Side-chain swaps in a minibinder for phospholipase A2 inhibitor A1

The target is the C-type lectin domain of phospholipase A2 inhibitor A1 from Bothrops neuwiedi.

Target sequence: LKGSFLIVHKARSFGSGSERMYVTNKEIKNFEALRQICEQADGHIPSPQLENQNKAFANVLERHGKEAYLVVGDSANFTNWAAGEPNKAAGACVKADTHGSWHSASCDDNLLVVCE

Starting binder sequence: NLRNYFKQQFRKIENRDDFIKFLKIFSKAVKDKNIKEKADKILKQAKYASEDQMEWLMFGAWKLIKKLKKQ

In silico complex, binder last:
């Protein structure tokens, strides 16, 4: 069980070919609280820049059945907007659904805490 | 270099005992006192952490590896 435990957690946290680790503490928080939690853990809010990074992030969301915030990176060669997104009327923040598709979202929504 | 060595060793961790061994070796090898102190704190917690807590501890250790200077 121990071997299966850590192997499974590594698969959940790294993604195929990725050196980015995505983790959750299972808390449900708004954007500002998320930012502080990730900063205190020496990480940051997820900012997937490659397809495999977005898949690794989405795998965490799927395992917990919950959406999470992300920030769109500066060199946005990769994006994964859902149809009709971004929609600024929905909010100034960005979230991913459990399939890894991105949506505009209110920064006040309480979403799964995930850090990178 | 030291950073790449520990990145490779991190990927070989399969269980709690491996993680504890990793942290002991890491803590001894690191000269930066702040990183060393943080690694020692993670080591104390790793001995008794639940499965969920372990994921956070491994995240913390990974970030400490990333803070090592290229050498």
């Amino acid at each position: 069980l121990k071997g299966s435990f850590l192997i499974v957690h590594k698969a959940r946290s790294f993604g195929s070919g990725s050196e980015r680790m995505y983790v959750t503490n299972k808390e449900i928080k708004n954007f500002e609280a998320l930012r502080q939690i990730c900063e205190q853990a020496d990480g940051h809010i997820p900012s997937p820049q490659l397809e495999n990074q977005n898949k690794a992030f989405a795998n965490v969301l799927e395992r917990h059945g919950k959406e999470a915030y992300l920030v769109v990176g500066d060199s946005a060669n990769f994006t994964n907007w859902a149809a009709g997104e971004p929609n600024k009327a929905a909010g100034a923040c960005v979230k991913a659904d459990t399939h890894g598709s991105w949506h505009s979202a209110s920064c006040d929504d309480n979403l799964l805490v995930v850090c990178e | 270099n030291l950073r790449n060595y520990f990145k490779q060793q991190f990927r070989k961790i399969e269980n709690r005992d491996d993680f504890i061994k990793f942290l002991k070796i890491f803590s001894k090898a690191v000269k930066d006192k702040n990183i060393k102190e943080k690694a020692d704190k993670i080591l104390k917690q790793a001995k008794y952490a639940s499965e969920d807590q372990m994921e956070w501890l491994m995240f913390g250790a990974w970030k400490l590896i990333k803070k090592l200077k290229k050498q």

All structures and outcomes here come from computation, not from an assay.

The first variant is Arg11Lys + Glu51Asp. Binder Arg11 lies against target Phe14 and hydrogen-bonds to the target backbone at Ser18, while binder Glu51 touches target Phe5. Predicted engagement with the target remains steady. Lys11 keeps Phe14 and bonds through its backbone to target Lys10, and Asp51 keeps Phe5. Both swaps preserve charge, which may explain the tolerance. The starting sequence remains the working design, the best so far.

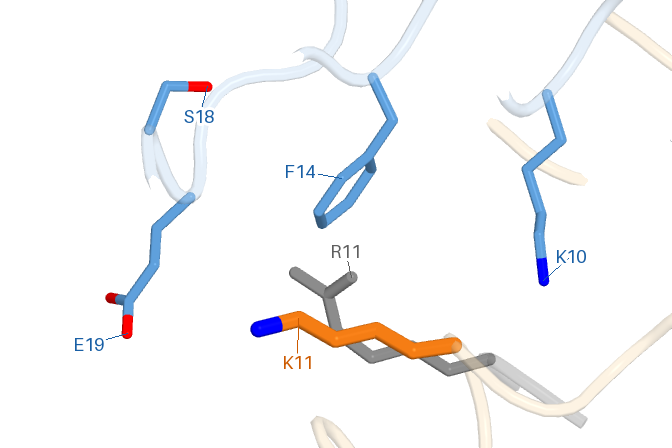
Arg11Lys near target Lys10, Phe14 and Ser18, with the old side chain gray, the new one orange and target residues blue. Here and below, any dashes link polar atoms that lie close in one sampled model; some don't hold up in repeat predictions, and the text doesn't count them.

Next is Lys12Ile + Phe59Ser. Lys12 has no stable partner, while Phe59, in the binder's fourth helix, covers target Met21, Val23, Ala41, Gly43, Cys115 and Glu116. With the working design as the baseline, the pair lowers predicted affinity and is dropped. Ile12 grazes target Lys10, and Ser59 retains only Val23. A small polar residue probably cannot cover this largely nonpolar patch.

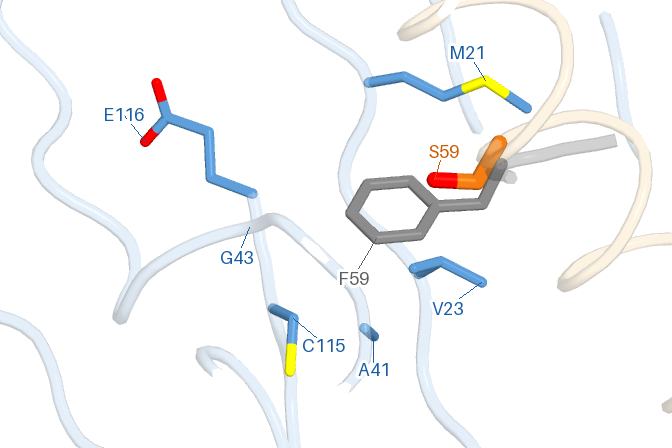
Phe59Ser beside target Met21, Val23, Ala41 and Cys115.

In Phe10Gln + Trp62Phe + Lys63Asn, all three old residues touch the target: Phe10 at Phe14, Trp62 at Phe14, Glu19 and Met21, and Lys63 at Asp42 and the Glu116 backbone. The computed verdict is an improvement, and this becomes the working design. The binder shifts. Gln10 makes backbone hydrogen bonds to target His9 and Arg12, Phe62 meets Arg12, and Asn63 bonds to the target's Ala41 backbone. Binder Met58 also reaches target Phe5. The new seating may matter more than any single swap.

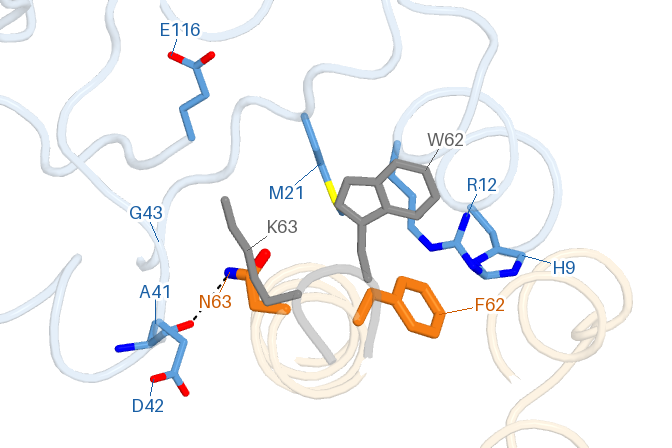
Lys63Asn and Trp62Phe near target Arg12, Met21, Ala41 and Asp42.

Ile13Ser + Met58Gln replaces a loop residue and a fourth-helix residue that both rest on target Phe5. Modelled engagement fades sharply, so neither swap stays. The binder moves, both new residues lack lasting contacts, and binder Met54 also leaves Phe5. That aromatic ring probably needs nonpolar neighbors.

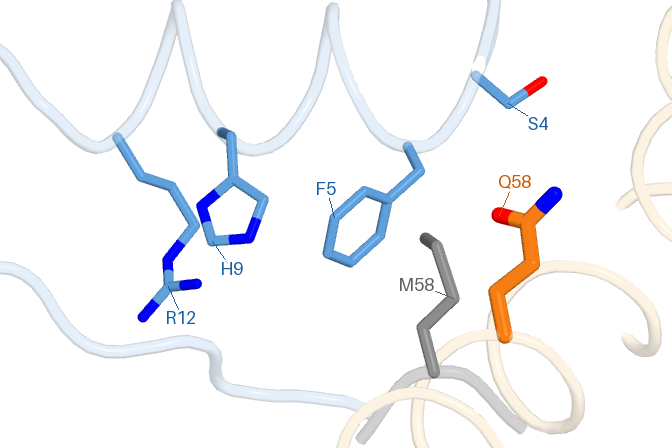
Met58Gln near target Ser4, Phe5, His9 and Arg12.

Phe59Trp + Phe62Leu + Asn63Ser alters the ring over target Met21 and Val23, the ring against target Arg12, and the amide bonded to target Ala41. Against the working design, predicted affinity falls steeply, and the variant is discarded. No reliable placement of the binder emerges, so contacts offer no explanation. Tryptophan may be too bulky at 59, but its effect is not isolated.

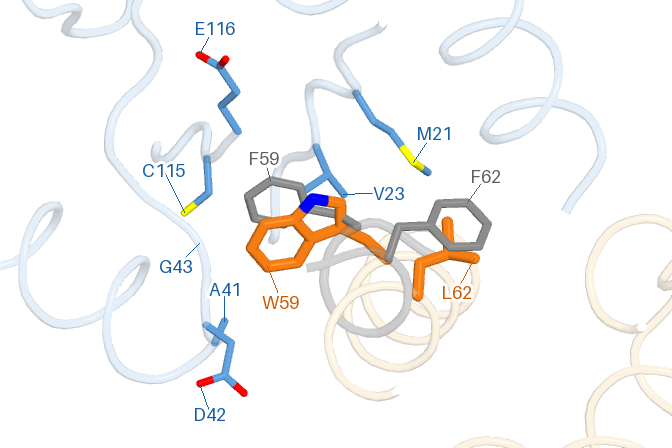
Phe59Trp and Phe62Leu with target Met21, Val23, Ala41 and Asp42.

Lys38Ile + Glu51Phe follows. Lys38, in the binder's third helix, forms a salt bridge with target Asp42, and Glu51 now touches target Leu1. The prediction is a large setback, and both swaps are left behind. Ile38 has no partner, while Phe51 reaches target Phe5, Val8 and His9. The new aromatic contacts apparently do not offset the lost charge pair, and may themselves be unhelpful.

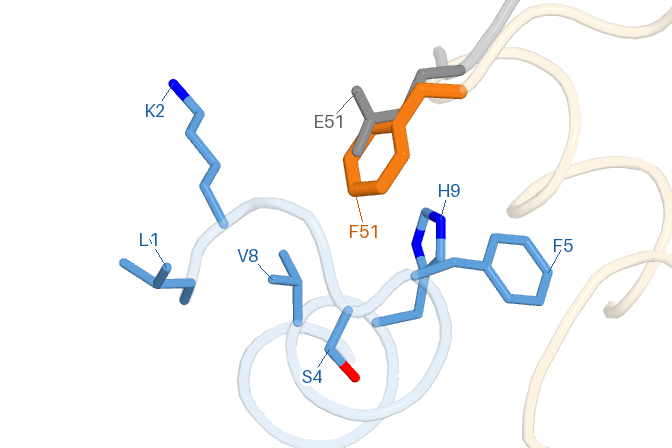
Glu51Phe near target Leu1, Phe5, Val8 and His9.

Ile13Phe enlarges the binder loop residue lying on target Phe5. Engagement is predicted to fade, so isoleucine stays. The new ring still touches Phe5, but binder Lys38 fits less closely against target Asp42 and binder Glu55 leaves target Val23. Together with the serine variant, this suggests that 13 needs both nonpolar character and the right shape.

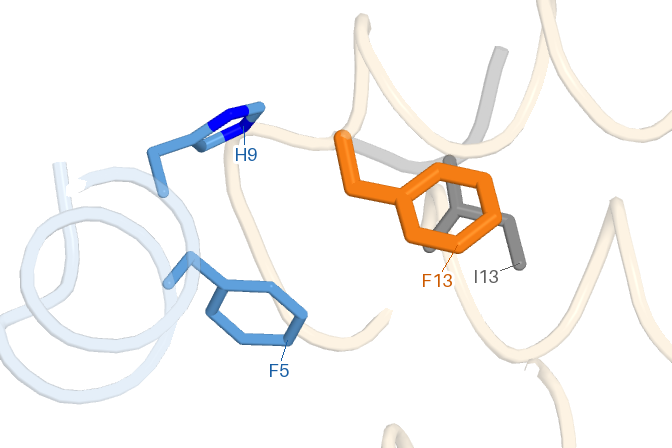
Ile13Phe beside target Phe5 and His9.

Glu14Gln + Glu55Thr removes two binder acids. Glu14 brushes target Lys2 and Phe5, and Glu55 lies along target Val8 and Val23. Relative to the working design, expected affinity drops, and the pair is set aside. Gln14 only skims Phe5, and Thr55 keeps Val23 alone. Threonine's shorter reach is a plausible cause, though the lost charges could also matter.

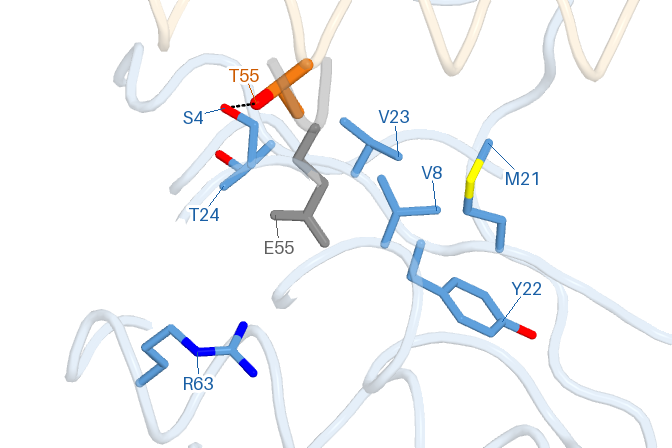
Glu55Thr near target Val8, Val23 and Arg63.

Asp52Leu changes the fourth-helix residue that forms a salt bridge with target Lys26. In the prediction this is a setback, and aspartate is retained. Leucine sits against target Asn25 and Lys26 but cannot pair with a charge, which probably makes it a poor match for this polar loop.

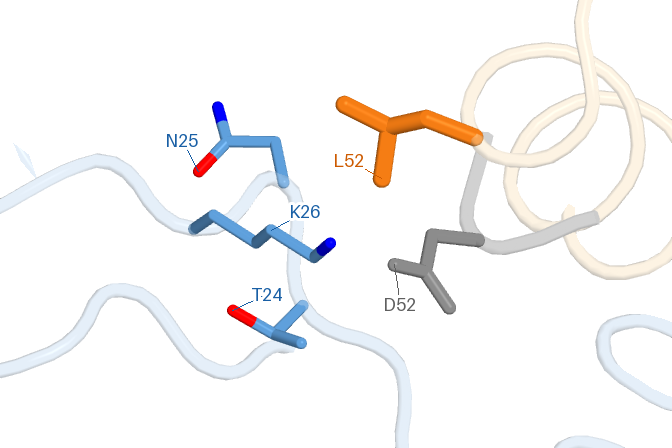
Asp52Leu beside target Thr24, Asn25 and Lys26.

Lys38Arg swaps the lysine that both nestles against and pairs with target Asp42. Computed engagement weakens, so lysine stays. Arginine keeps the salt bridge but loses the close fit. Charge alone seems insufficient here, perhaps because the broad guanidinium group sits less neatly.

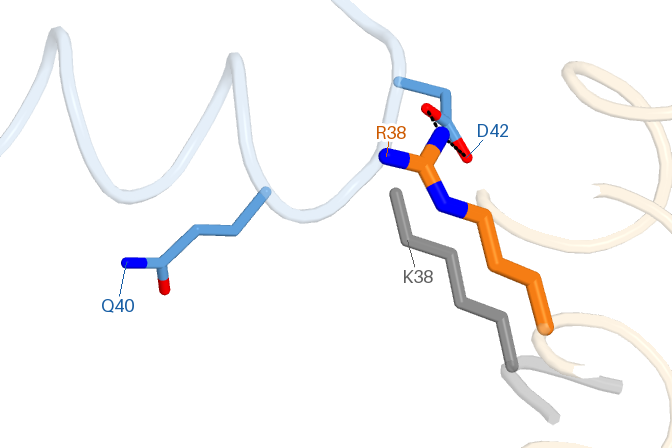
Lys38Arg near target Gln40 and Asp42.

Lys67Asn changes the other lysine paired with target Asp42, late in the binder's fourth helix. Compared with the working design, it lowers predicted affinity and is not kept. Asparagine still hydrogen-bonds to Asp42, but a short neutral amide likely offers less than a salt bridge.

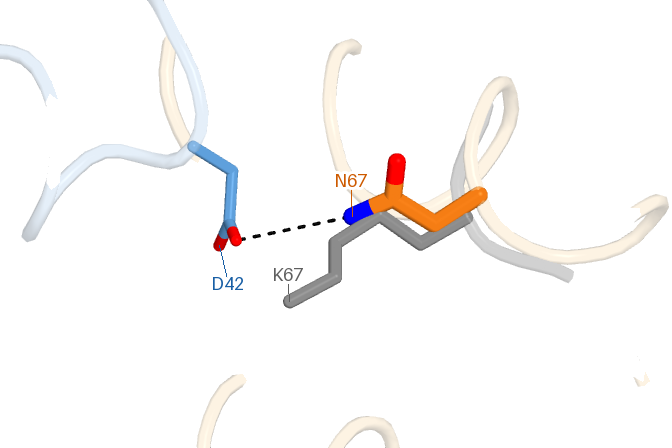
Lys67Asn beside target Asp42.

Lys67Met replaces that same partner of target Asp42 with an uncharged chain of similar length. The modelled result is a setback, leaving lysine in place. Methionine lies against Asp42 without a salt bridge. Since neither hydrogen bonding nor packing alone suffices, the positive charge at 67 appears important.

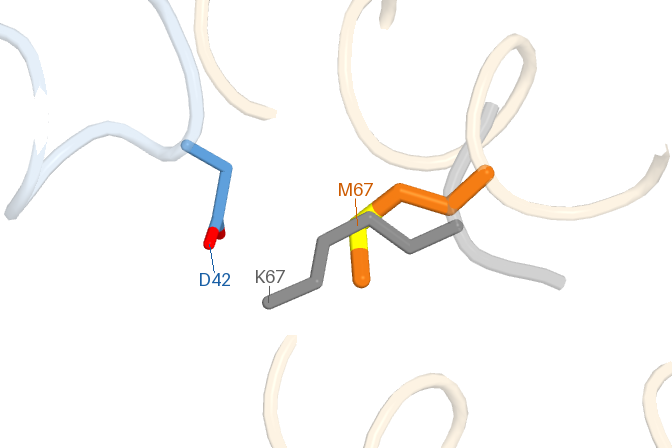
Lys67Met beside target Asp42.

Glu51Tyr replaces the binder acid touching target Leu1. Predicted engagement declines, and the swap is dropped. The binder shifts, and tyrosine settles on target Gly3. Aspartate was tolerated here while both aromatic variants fared worse, suggesting a preference for an acid over a bulky ring.

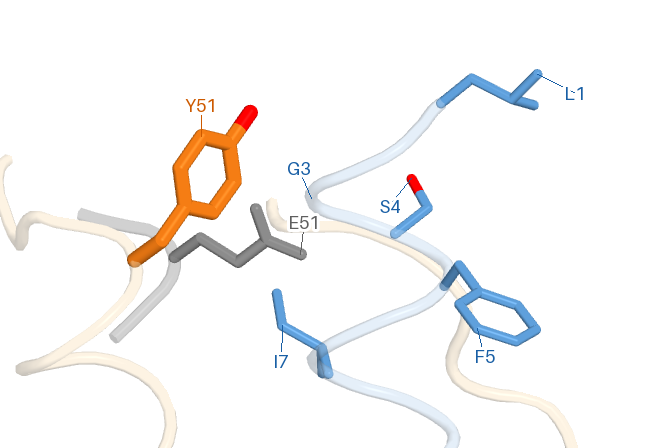
Glu51Tyr near target Leu1, Gly3 and Phe5.

Asn15Gln + Gly60Ser alters two light contacts, binder Asn15 with target Phe5 and binder Gly60 with target Ala41. From the working design's baseline, predicted affinity drops greatly, so neither is adopted. Gln15 grazes target Lys10, and Ser60 still only brushes Ala41. The binder moves, loosening contacts with target Phe5, Val8 and Asp42, but which swap causes this is unclear.

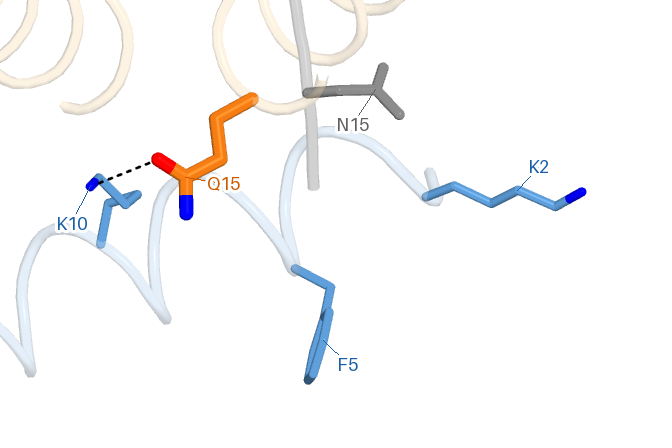
Asn15Gln near target Lys2, Phe5 and Lys10.

Gln10Gly + Glu55Ala + Trp56Thr shrinks three binder residues. Gln10 bonds to target His9 and Arg12, Glu55 touches target Val8 and Val23, and Trp56 spans target Val23, Thr24, Asn25, Ile37, Ala41 and Cys115. The computed outcome is a major setback, and the variant is abandoned. The binder has no dependable position. Losing the broad tryptophan ring is the likeliest cause, though glycine could also loosen the first helix.

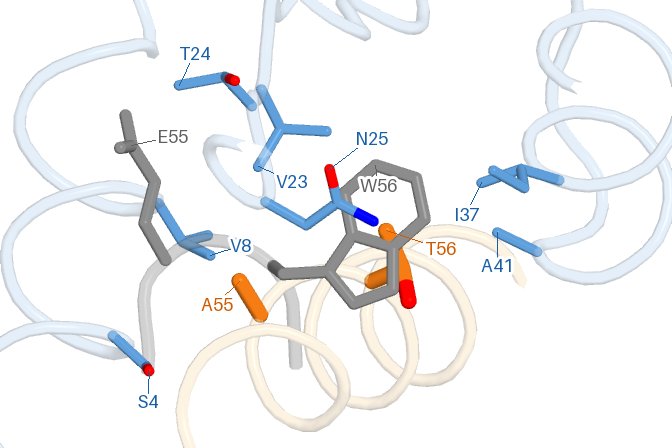
Trp56Thr and Glu55Ala with target Val8, Val23, Ile37 and Ala41.

Asn15Thr changes only the binder loop residue that skims target Phe5. Engagement is expected to remain about steady, and the working design stands. Threonine rests on target Gly3, while binder Glu55 trades target Val8 for a salt bridge with target Arg12. These changes may roughly cancel.

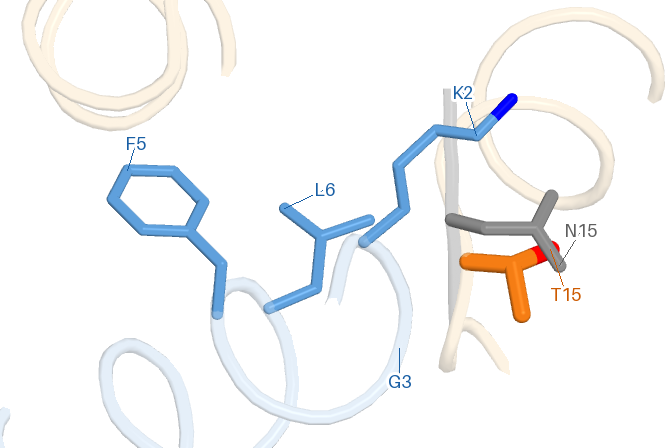
Asn15Thr near target Gly3, Phe5 and Leu6.

Gly60Met adds a side chain where the binder's fourth helix scarcely reaches target Ala41. It raises predicted affinity over the working design and is carried forward. Methionine now packs against Ala41, probably supplying nonpolar contact that glycine and serine cannot, and it may also steady the helix. Binder Glu55 leaves target Val8 and binder Phe62 leaves target Arg12, so those contacts appear dispensable.

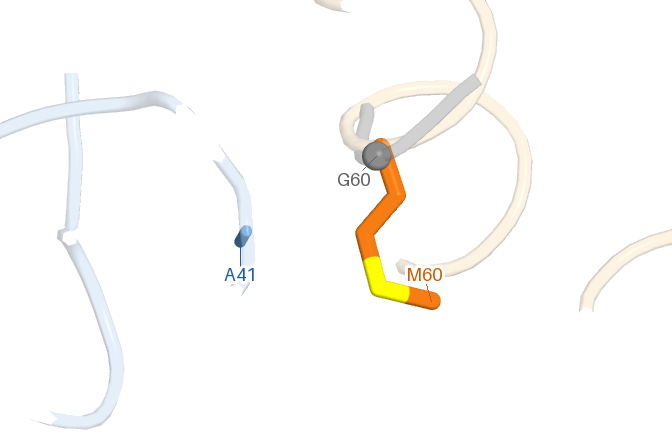
Gly60Met beside target Ala41.

In Glu14Arg + Phe19Leu + Met58Phe, Glu14 lightly touches target Lys2, Phe5, Leu6 and Lys10, Phe19 has no regular target contact, and Met58 rests on target Phe5. The prediction shows an improvement, and all three join the working design. The binder shifts, with Phe58 spanning target Phe5 and Met21 and binder Phe62 also reaching Met21. Arg14 grazes target Ser4 and Phe5, and Leu19 stays clear. A broader nonpolar cluster may explain the gain, although no swap is isolated.

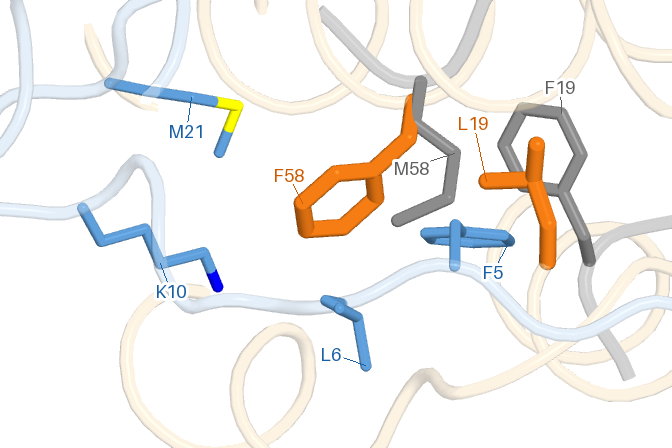
Met58Phe and Phe19Leu with target Phe5, Leu6, Lys10 and Met21.

Lys7Met + Lys31Arg changes a first-helix lysine and a loop lysine, neither currently in steady contact with the target. Modelled engagement intensifies, and both swaps are kept. Met7 only brushes target Glu19, and Arg31 touches nothing on the target, so their own contacts do not explain it. The effect may be indirect: binder Arg14 and Glu55 gain hydrogen bonds to the target backbone at Leu6 and Ile7, respectively, and binder Phe58 reaches Leu6.

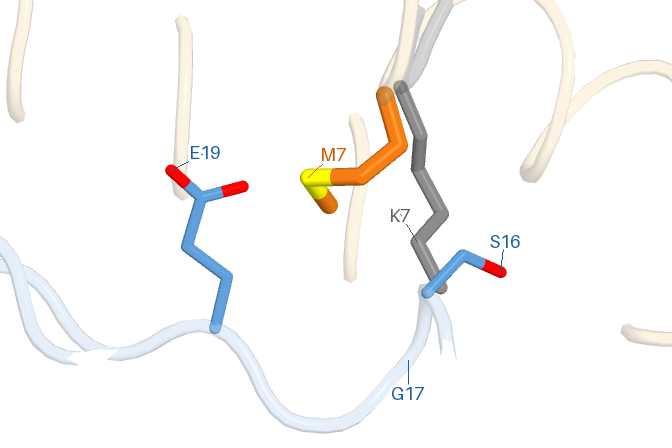
Lys7Met near target Ser16, Gly17 and Glu19.

This last variant is the best overall, predicted to bind far better than the start and with a confidently modelled interface. It carries Lys7Met + Phe10Gln + Glu14Arg + Phe19Leu + Lys31Arg + Met58Phe + Gly60Met + Trp62Phe + Lys63Asn.

Final binder sequence: NLRNYFMQQQRKIRNRDDLIKFLKIFSKAVRDKNIKEKADKILKQAKYASEDQMEWLFFMAFNLIKKLKKQ

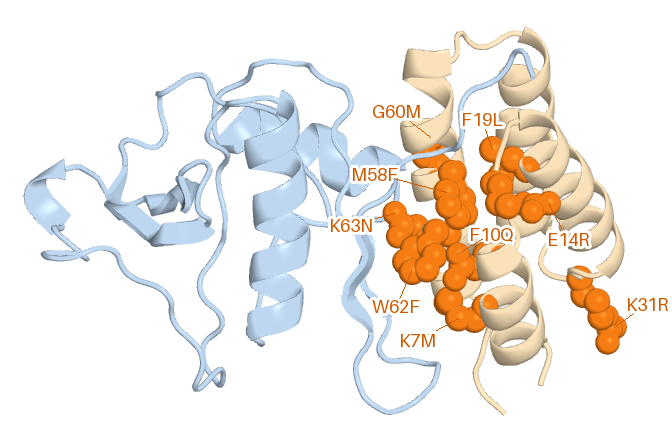
The final complex, with the target pale blue, the binder pale orange and side chains that differ from the start as orange spheres.

The predictions favor a binder whose fourth helix presents a broad nonpolar face. Trp56 and Phe59 cover the target patch around Val23, Ala41 and Cys115, and Met60 adds contact at Ala41. Phe58 and Phe62 extend that face over target Met21, with Phe58 also reaching target Leu6 and Val8, though their support comes from combined swaps.

Around this core, the predictions favor lysines at binder 38 and 67 for target Asp42, and Asn63 for the target's Ala41 backbone. They also favor keeping binder Ile13 and the acids at 51, 52 and 55, although the Asp52 contact with target Lys26 does not persist in the final model. Glu55 ends up pairing with target Arg63, and binder Gln10 and Arg11 engage target Glu19.

The changes to avoid, on these predictions, are small polar residues at binder 56 or 59, polar replacements at 13 and 58, aromatic rings at 13 or 51, and replacement of either lysine facing target Asp42, even by arginine at 38.